# Mutants of an antibody Fv against a phosphopantetheine-binding protein

The target is a phosphopantetheine-binding protein from Actinomycetes, or one domain of it: MADDSSQVSSDGELADRVARIWRDVLNAHDRSAQATFFDLGGQSIAAVRIAGRVEDELGIQVDVGMLFEDSDLDGFTRHVRAMAGQSDAPAAGA

The starting Fv, numbered sequentially along each chain: VH: QVQLVQSGAEVKKPGASVKVSCKAFGYTFTRHLIHWVRQAPGQGLEWVGWILPKRGKINYAQKFQGRVTMTRDTSISTAYMELSRLRSDDTAVYYCARFPDSILALGIWGQGTMVTVSS VL: DIQMTQSPSSVSASVGDRVTIACRASESVYSLLNWYQQRPGKAPQLLIYAASNLQSGVPSRFSGSGSGTDFTLTINSLQPEDFATYYCQQYYDNSITFGGGTKLEIK

Backbone model:
């Protein structure tokens, strides 16, 4: 299991791991990085699997609903980075 | 604060079309799917389809393919559902709805628009 | 294509009773099943999402369980405001379907 802040602070390593999860779940190995979640045939189960793998492998809880905003990989990666920053600080009040 | 406000009741004759609007308040309209769900009097809920306002991408229930058109005007944060070649069994309350943040479920609903199709 | 079958179609119960409502999917929807309450003349309201998670503001007497094809909504110690129609709904694929509804009536 990933265990320290040096892994969290490596933006390049984080982006590579997010990209691997995205491409694996969406079967997007040969697709443009600009193809969006729905372009890649994304469905609710894929969104749950992506979010689950991000949590399991990176320790970051993500907003599964964000995937239905139909972002590309870069947009999703920015979301994961933002959620990683929130997990380092107390959750904003809701 | 997040709110969906729909257009008023419509009475139509068979063969006509109806266009229902759904105006969004309190959130970034372009970033969330708008779903349309209908309910005939005394009947259950029936999904009609969704639109993603950002790109105008649509997904229609198979039953409505060829008769429904979903559009939006992002400048006024409004989604539309048009149903053509109306029949008496299209009489229903038509709802727009969306997912709240972080939840894959219809947690935010418009007030509904009654569409009555009668001769 | 996924069909959702609710049972029973209606149930009569008294305040304080425990009621269960079943929902069966024609194929696995994993845990991607939601429950809604609809009072007469009102829009539906989300009760439970992802099979077992209570929506904010929903009383703890409501609970959901199940995965795959078989799901249950349970209402413990019915209150007068609980007499309504309940719908299950899958969102496994991009093709959303609702169950036929269960009307809960006061005995």
């Amino acid at each position: 299991m990933a265990d320290d802040s040096s892994q969290v602070s490596s933006d390049g390593e984080l982006a590579d791991r997010v990209a691997r999860i995205w491409r694996d779940v969406l079967n997007a190995h040969d697709r443009s990085a600009q193809a969006t979640f729905f372009d890649l045939g994304g469905q609710s189960i894929a969104a749950v699997r992506i979010a689950g793998r991000v949590e399991d492998e990176l320790g970051i809880q993500v907003d599964v609903g964000m995937l239905f905003e139909d972002s590309d990989l870069d947009g999703f990666t920015r979301h994961v980075r933002a959620m990683a920053g929130q997990s380092d600080a107390p959750a904003a009040g809701a | 604060q997040v709110q969906l406000v729909q257009s008023g009741a419509e009475v139509k004759k068979p063969g006509a079309s109806v266009k229902v609007s759904c105006k969004a308040f309190g959130y970034t309209f372009t970033r969330h799917l708008i779903h349309w769900v209908r309910q005939a009097p005394g009947q259950g809920l029936e999904w009609v389809g969704w639109i993603l306002p950002k790109r105008g991408k649509i997904n229609y229930a198979q039953k409505f393919q060829g008769r429904v058109t979903m559009t939006r005007d992002t400048s006024i944060s409004t989604a539309y559902m048009e149903l053509s070649r109306l029949r008496s069994d299209d009489t229903a309350v038509y709802y727009c709805a969306r997912f709240p943040d972080s939840i894959l479920a219809l947690g935010i609903w418009g007030q509904g628009t009654m569409v009555t199709v009668s001769s | 294509d996924i069909q959702m079958t609710q049972s029973p179609s209606s149930v009569s119960a008294s305040v304080g009773d425990r009621v269960t409502i079943a929902c069966r999917a024609s194929e696995s929807v994993y845990s991607l099943l939601n429950w809604y309450q609809q009072r007469p003349g009102k829009a539906p309201q989300l009760l439970i999402y992802a099979a077992s998670n209570l929506q904010s503001g929903v009383p703890s007497r409501f609970s959901g369980s199940g995965s795959g094809t078989d799901f249950t909504l349970t209402i413990n110690s019915l209150q007068p405001e609980d007499f309504a129609t309940y719908y299950c709904q899958q969102y496994y694929d991009n093709s959303i379907t609702f169950g036929g509804g269960t009307k809960l009536e006061i005995k």

All structures and effects on binding described here come from computational prediction, not from laboratory measurement.

## Heavy L52I and light Y92I

Do heavy L52I and light Y92I leave binding unchanged?

Result: Yes, predicted binding is about the same. In CDR-H2, isoleucine rests against target F38 and D70 as leucine does. In CDR-L3, light I92 keeps the tyrosine's packing and backbone hydrogen bond with target I45, adding a backbone bond to S44. Isoleucine appears to do much the same jobs, and the starting Fv remains the working design.

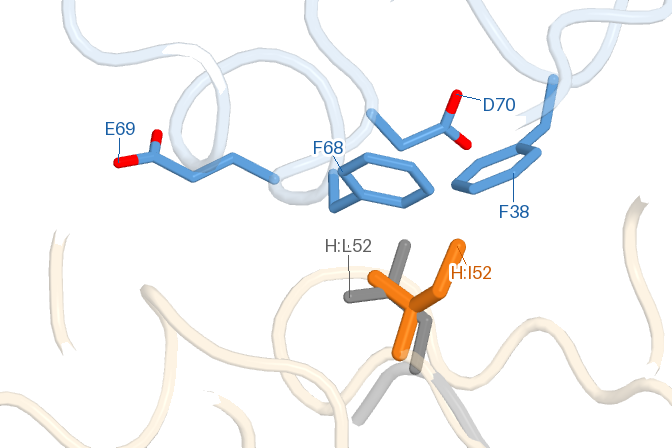
Heavy L52I, with the old side chain in gray, the new one in orange, and target F38, F68, E69 and D70 in blue. In every panel, a dashed line is a polar contact in that particular model; the text goes by what most predictions agree on, which may be fewer bonds.

## Heavy K57R

Does heavy K57R improve binding?

Result: No, the prediction is roughly neutral. This CDR-H2 lysine lies against target F38. Arginine keeps that contact and adds salt bridges to D39 and D70 and a hydrogen bond to T36. However, heavy R55 loses its bonds to target T36 and D39, and heavy L33 leaves F38. Gains and losses may cancel, and the working design keeps lysine.

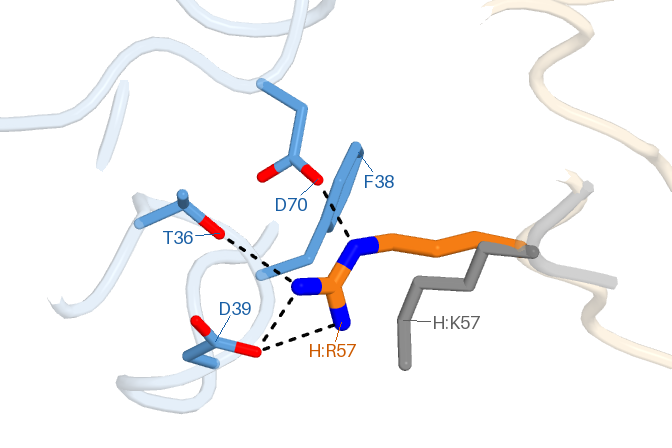
Heavy K57R beside target T36, F38, D39 and D70.

## Heavy L104M

Could heavy L104M cost the binder some of its grip?

Result: Yes, the predicted grip loosens. Leucine in CDR-H3 sits against hydrophobic target V64 and F68. The mutant cannot be placed reliably, so its contacts are unknown. Methionine is also hydrophobic, but its longer, more flexible chain may fit less snugly.

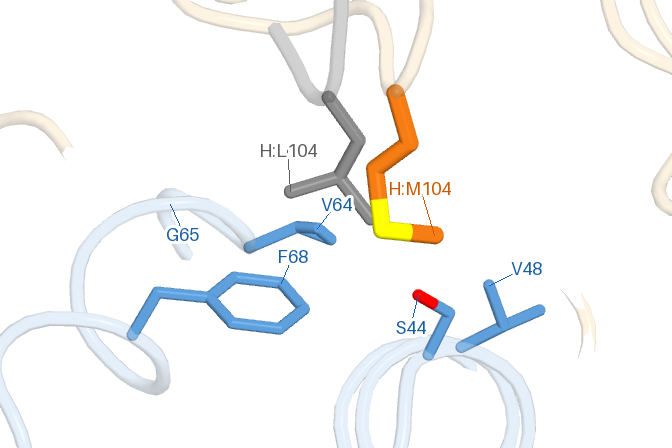
Heavy L104M near target V48, V64 and F68.

## Heavy R55V

Does heavy R55V damage binding?

Result: It does; predicted binding suffers badly. This CDR-H2 arginine forms salt bridges with target D39 and D70 and a hydrogen bond with T36. No dependable complex emerges for the mutant, plausibly because short, nonpolar valine offers the acidic patch neither charge nor reach.

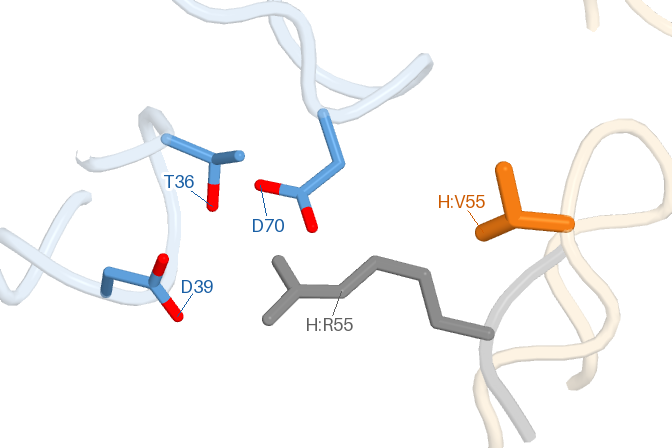
Heavy R55V with target T36, D39 and D70.

## Heavy L104V

What should we expect from heavy L104V?

Result: Probably diminished binding. The model leaves the mutant's position uncertain, but valine may be too short to cover target V64 and F68 as leucine does. Taken with methionine, this suggests that shape matters here as well as hydrophobicity.

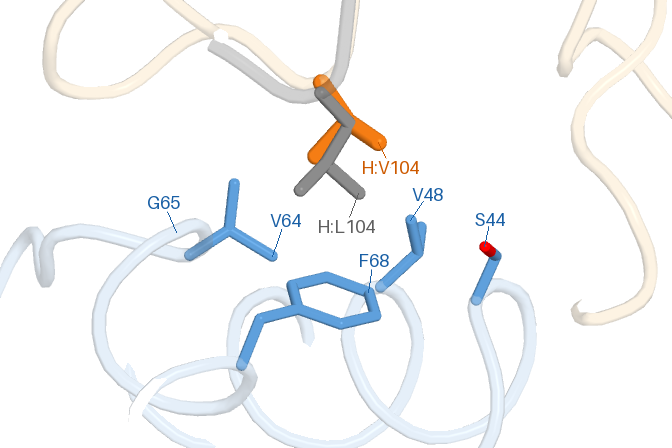
Heavy L104V near target V48, V64 and F68.

## Light Y91R

Does light Y91R leave binding unchanged?

Result: No, predicted binding goes down sharply. This CDR-L3 tyrosine hydrogen-bonds to target S44 through its backbone, which arginine could in principle do too. With no trustworthy structure for the mutant, we can only infer that the ring supports the loop or that positive charge is unwelcome.

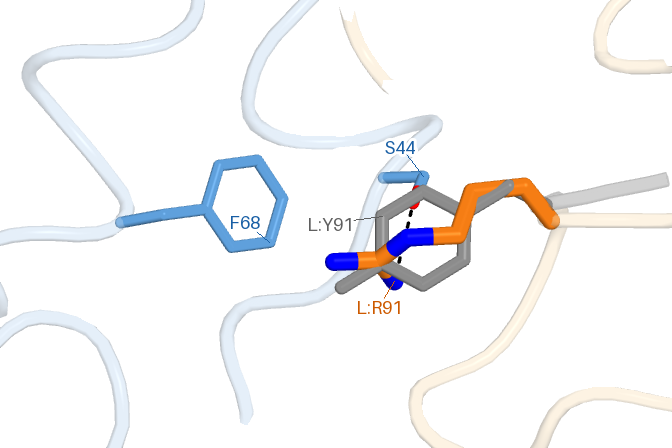
Light Y91R beside target S44 and F68.

## Heavy L104R and light Y92M

Do heavy L104R and light Y92M improve binding?

Result: No, they make predicted binding far worse. Heavy L104 covers target V64 and F68, and light Y92 meets I45; the mutant's contacts are unresolved. A charge on a hydrophobic patch is a reasonable suspect, but the two mutations' effects cannot be separated.

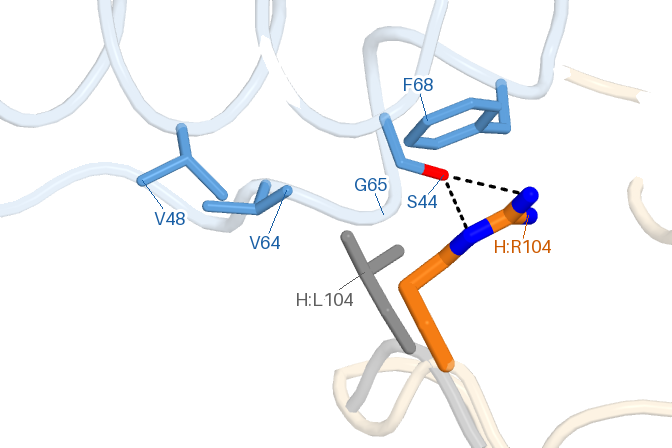
Heavy L104R near target V48, V64 and F68.

## Light Y30E

Could light Y30E weaken the binder's grip?

Result: No, the predicted grip tightens. In CDR-L1, tyrosine leans on target I45, whereas glutamate forms a salt bridge with target R49. The charge pair seems worth more than the lost packing, perhaps because light L32 and Y92 already cover I45. This mutant becomes the working design.

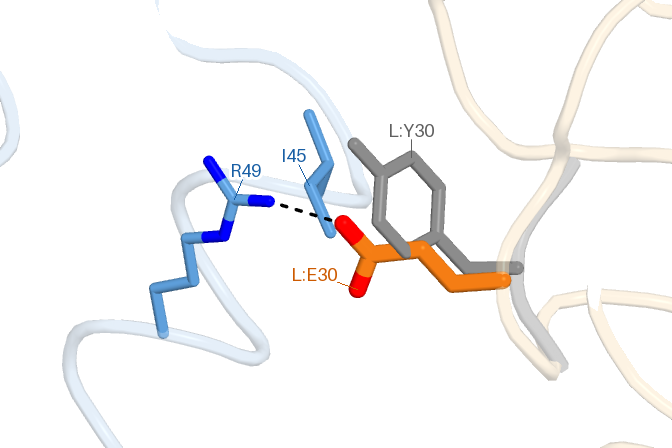
Light Y30E with target I45 and R49.

## Heavy K57R on the light E30 background

With light E30 in place, does heavy K57R damage binding?

Result: It doesn't; predicted binding improves. Arginine again preserves lysine's contact with target F38 and adds salt bridges to D39 and D70. This time no contacts are lost elsewhere, which may explain why the same mutation fares differently. Heavy R57 joins the working design.

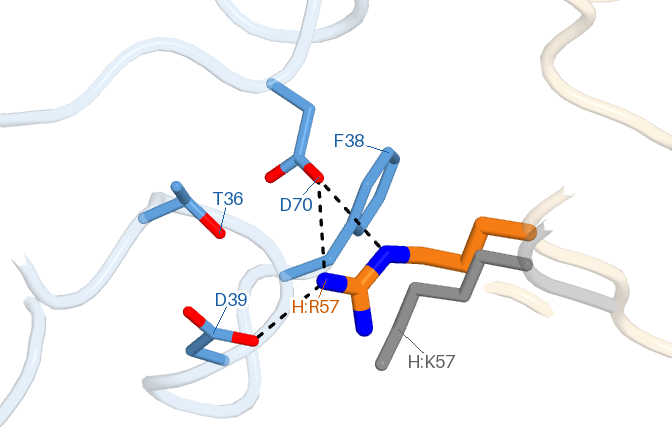
Heavy K57R beside target T36, F38, D39 and D70.

## Light D93Q and light N94Y

What is the expected outcome of light D93Q with light N94Y?

Result: Probably much diminished binding. Both CDR-L3 positions touch target Q43 before and after. Light N94 also hydrogen-bonds to the backbone of target G42, where tyrosine merely packs. Losing that bond may hurt, though removing the charge of light D93 could contribute.

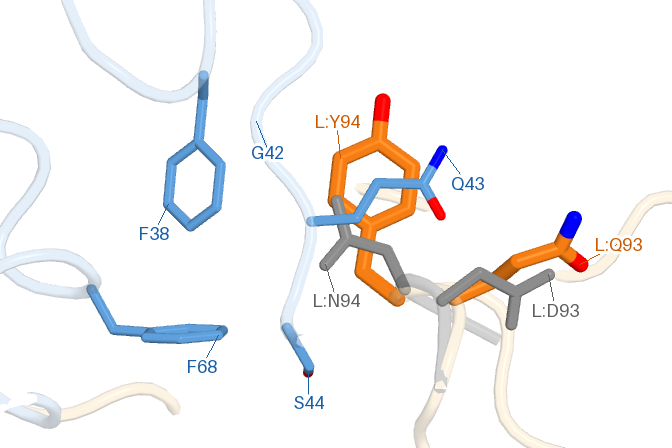
Light D93Q and N94Y near target G42, Q43 and S44.

## Heavy L33Y

Does heavy L33Y leave binding as it is?

Result: No, predicted binding falls steeply. This CDR-H1 leucine nestles against target F68. The mutant finds no convincing placement, possibly because a larger, rigid ring with a polar tip cannot fit that space.

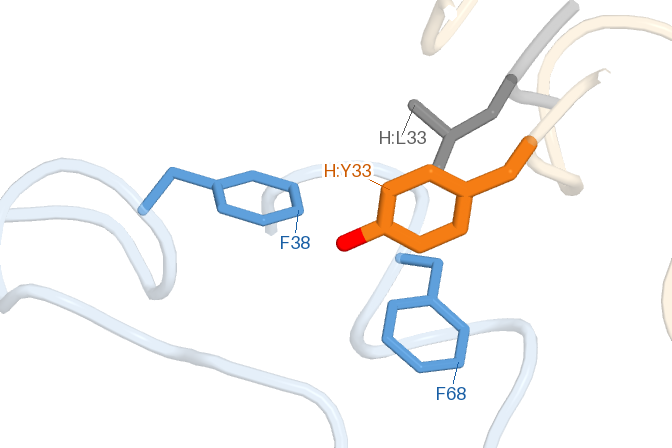
Heavy L33Y with target F38 and F68.

## Light Y91K

Does light Y91K improve binding?

Result: No, it makes predicted binding worse. Lysine retains the backbone hydrogen bond to target S44 but loses the packing that tyrosine makes there in the working design. As with arginine, a flexible cation seems a poor substitute for the ring.

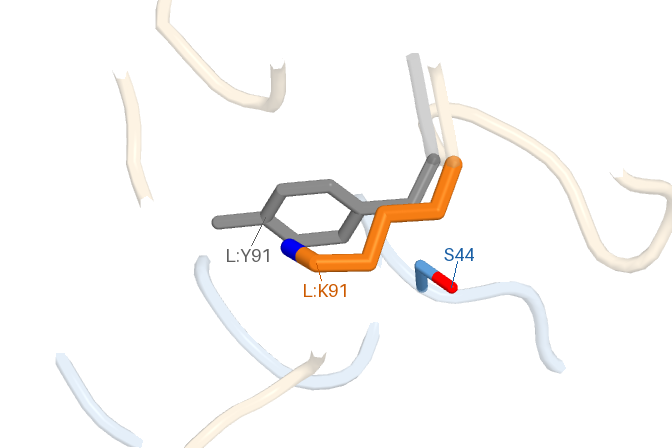
Light Y91K beside target S44.

## Heavy D101E and light N94Y

Could heavy D101E and light N94Y cost some grip?

Result: Yes, the modelled grip loosens. Heavy D101 in CDR-H3 has no lasting target contact, while E101 makes a backbone hydrogen bond with target G65, and heavy L33 regains F38. Light Y94 still touches target Q43 but lacks asparagine's bond to G42. That loss may outweigh the gains, although neither mutation is tested alone.

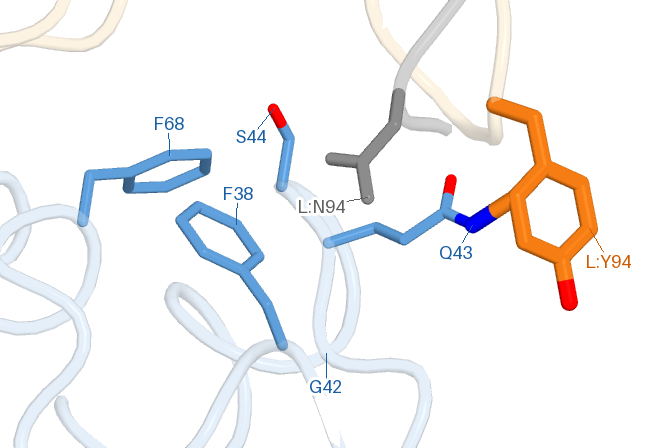
Light N94Y near target G42, Q43 and S44.

## Heavy L33W and light N94L

Do heavy L33W and light N94L harm binding?

Result: They do; predicted binding suffers greatly, and the mutant's placement is unreliable. Tryptophan may crowd target F68 where heavy L33 fits, and leucine cannot reproduce the side-chain bond from light N94 to target G42. Either or both could be responsible.

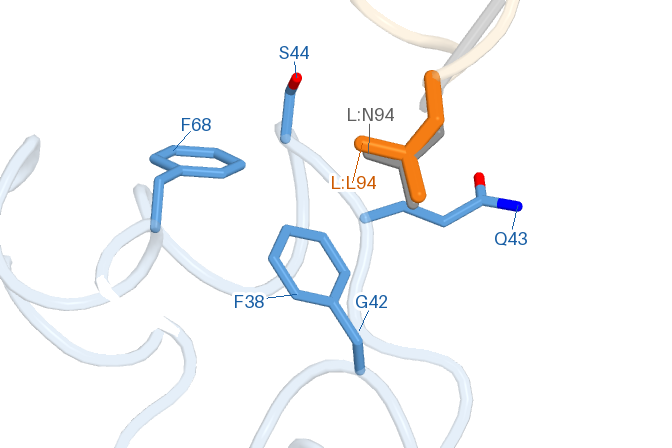
Light N94L near target G42, Q43 and S44.

## Heavy S102K and light I96Y

What should we expect from heavy S102K with light I96Y?

Result: Probably improved binding. Heavy position 102 in CDR-H3 only grazes target D63 and V64, whether serine or lysine. In CDR-L3, light I96 makes no persistent contact, while tyrosine brushes target S44 and F68. These faint contacts do not explain the gain, though attraction to D63 or better space filling might. Both mutations enter the working design.

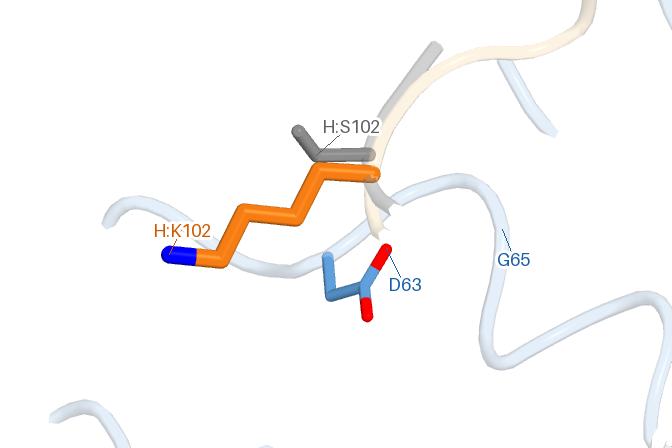
Heavy S102K with target D63 and G65.

## Light D93H

Does light D93H leave binding unchanged?

Result: Yes, roughly unchanged in the prediction. Aspartate only skims target Q43, whereas histidine hydrogen-bonds to it. Such a bond may gain little if it simply replaces one to water. The working design keeps light D93.

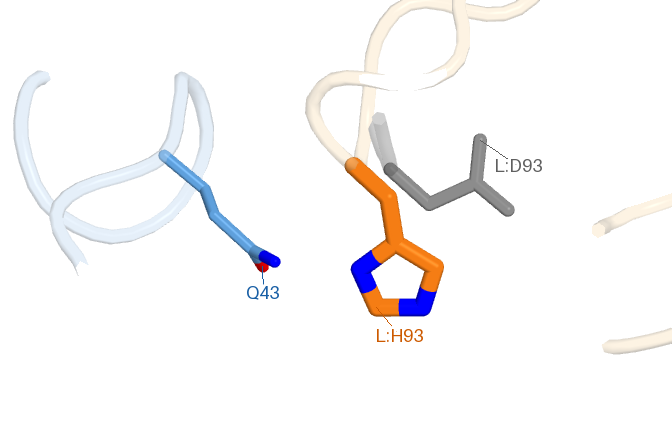
Light D93H beside target Q43.

## Heavy R57Y and light E30R

Do heavy R57Y and light E30R improve binding?

Result: No, they make predicted binding worse. Heavy Y57 touches target F38 and D70 and hydrogen-bonds to D39, but arginine's salt bridges are gone. Light R30 lies against target I45 and puts a like charge near R49, where glutamate supplies an opposite one. New bonds from heavy R55 to target D70 and light N94 to target Q43 apparently do not compensate.

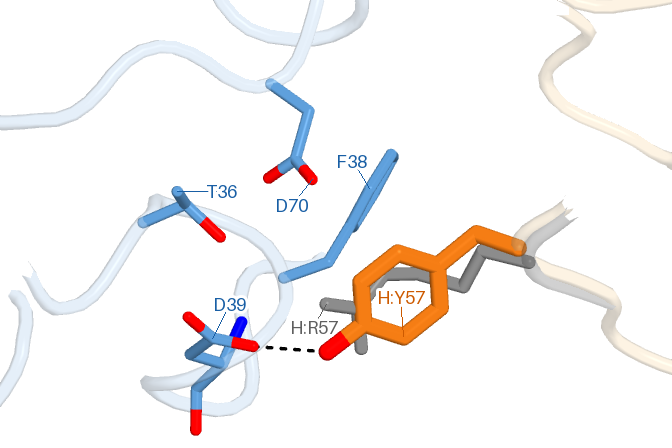
Heavy R57Y beside target T36, F38, D39 and D70.

## The final design and what this target wants

The best design of the series carries light Y30E and I96Y with heavy K57R and S102K. Its predicted binding ranks far above the start, with moderate confidence in the modelled interface.

Its sequence: VH: QVQLVQSGAEVKKPGASVKVSCKAFGYTFTRHLIHWVRQAPGQGLEWVGWILPKRGRINYAQKFQGRVTMTRDTSISTAYMELSRLRSDDTAVYYCARFPDKILALGIWGQGTMVTVSS VL: DIQMTQSPSSVSASVGDRVTIACRASESVESLLNWYQQRPGKAPQLLIYAASNLQSGVPSRFSGSGSGTDFTLTINSLQPEDFATYYCQQYYDNSYTFGGGTKLEIK

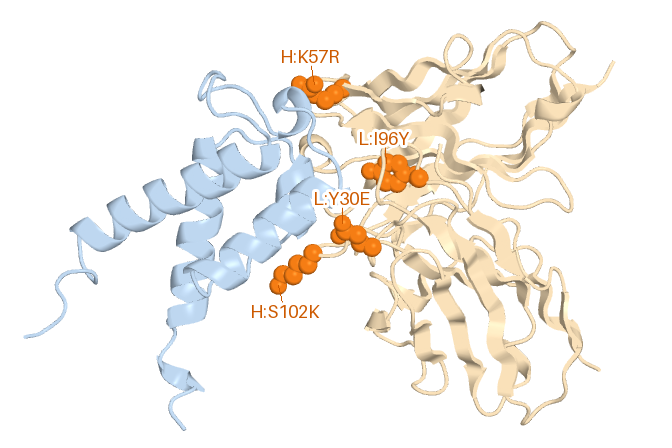
The whole final complex, with the target in pale blue, the binder in pale orange and side chains that differ from the start as orange spheres.

The predictions favor a closely fitted hydrophobic center: heavy L104 against target V64 and F68, heavy L33 against F68, heavy W50 against F38, and light L32 and Y92 against I45. Beside target S44, they prefer tyrosine at light 91.

Around that center they favor complementary charges, with light E30 facing target R49 and heavy R57 facing D39 and D70; heavy R31, never varied, pairs with target E69. Heavy K102 and light Y96 are supported only as a pair. Heavy R55 and light N94 seem worth keeping, although neither has a firm contact in the final model and the evidence for N94 comes only from double mutants.

The predictions argue against methionine or valine at heavy 104, bulky aromatics at heavy 33, valine at heavy 55 and positive charge at light 91. More tentatively, they disfavor arginine at heavy 104 or light 30, and tyrosine or leucine at light 94.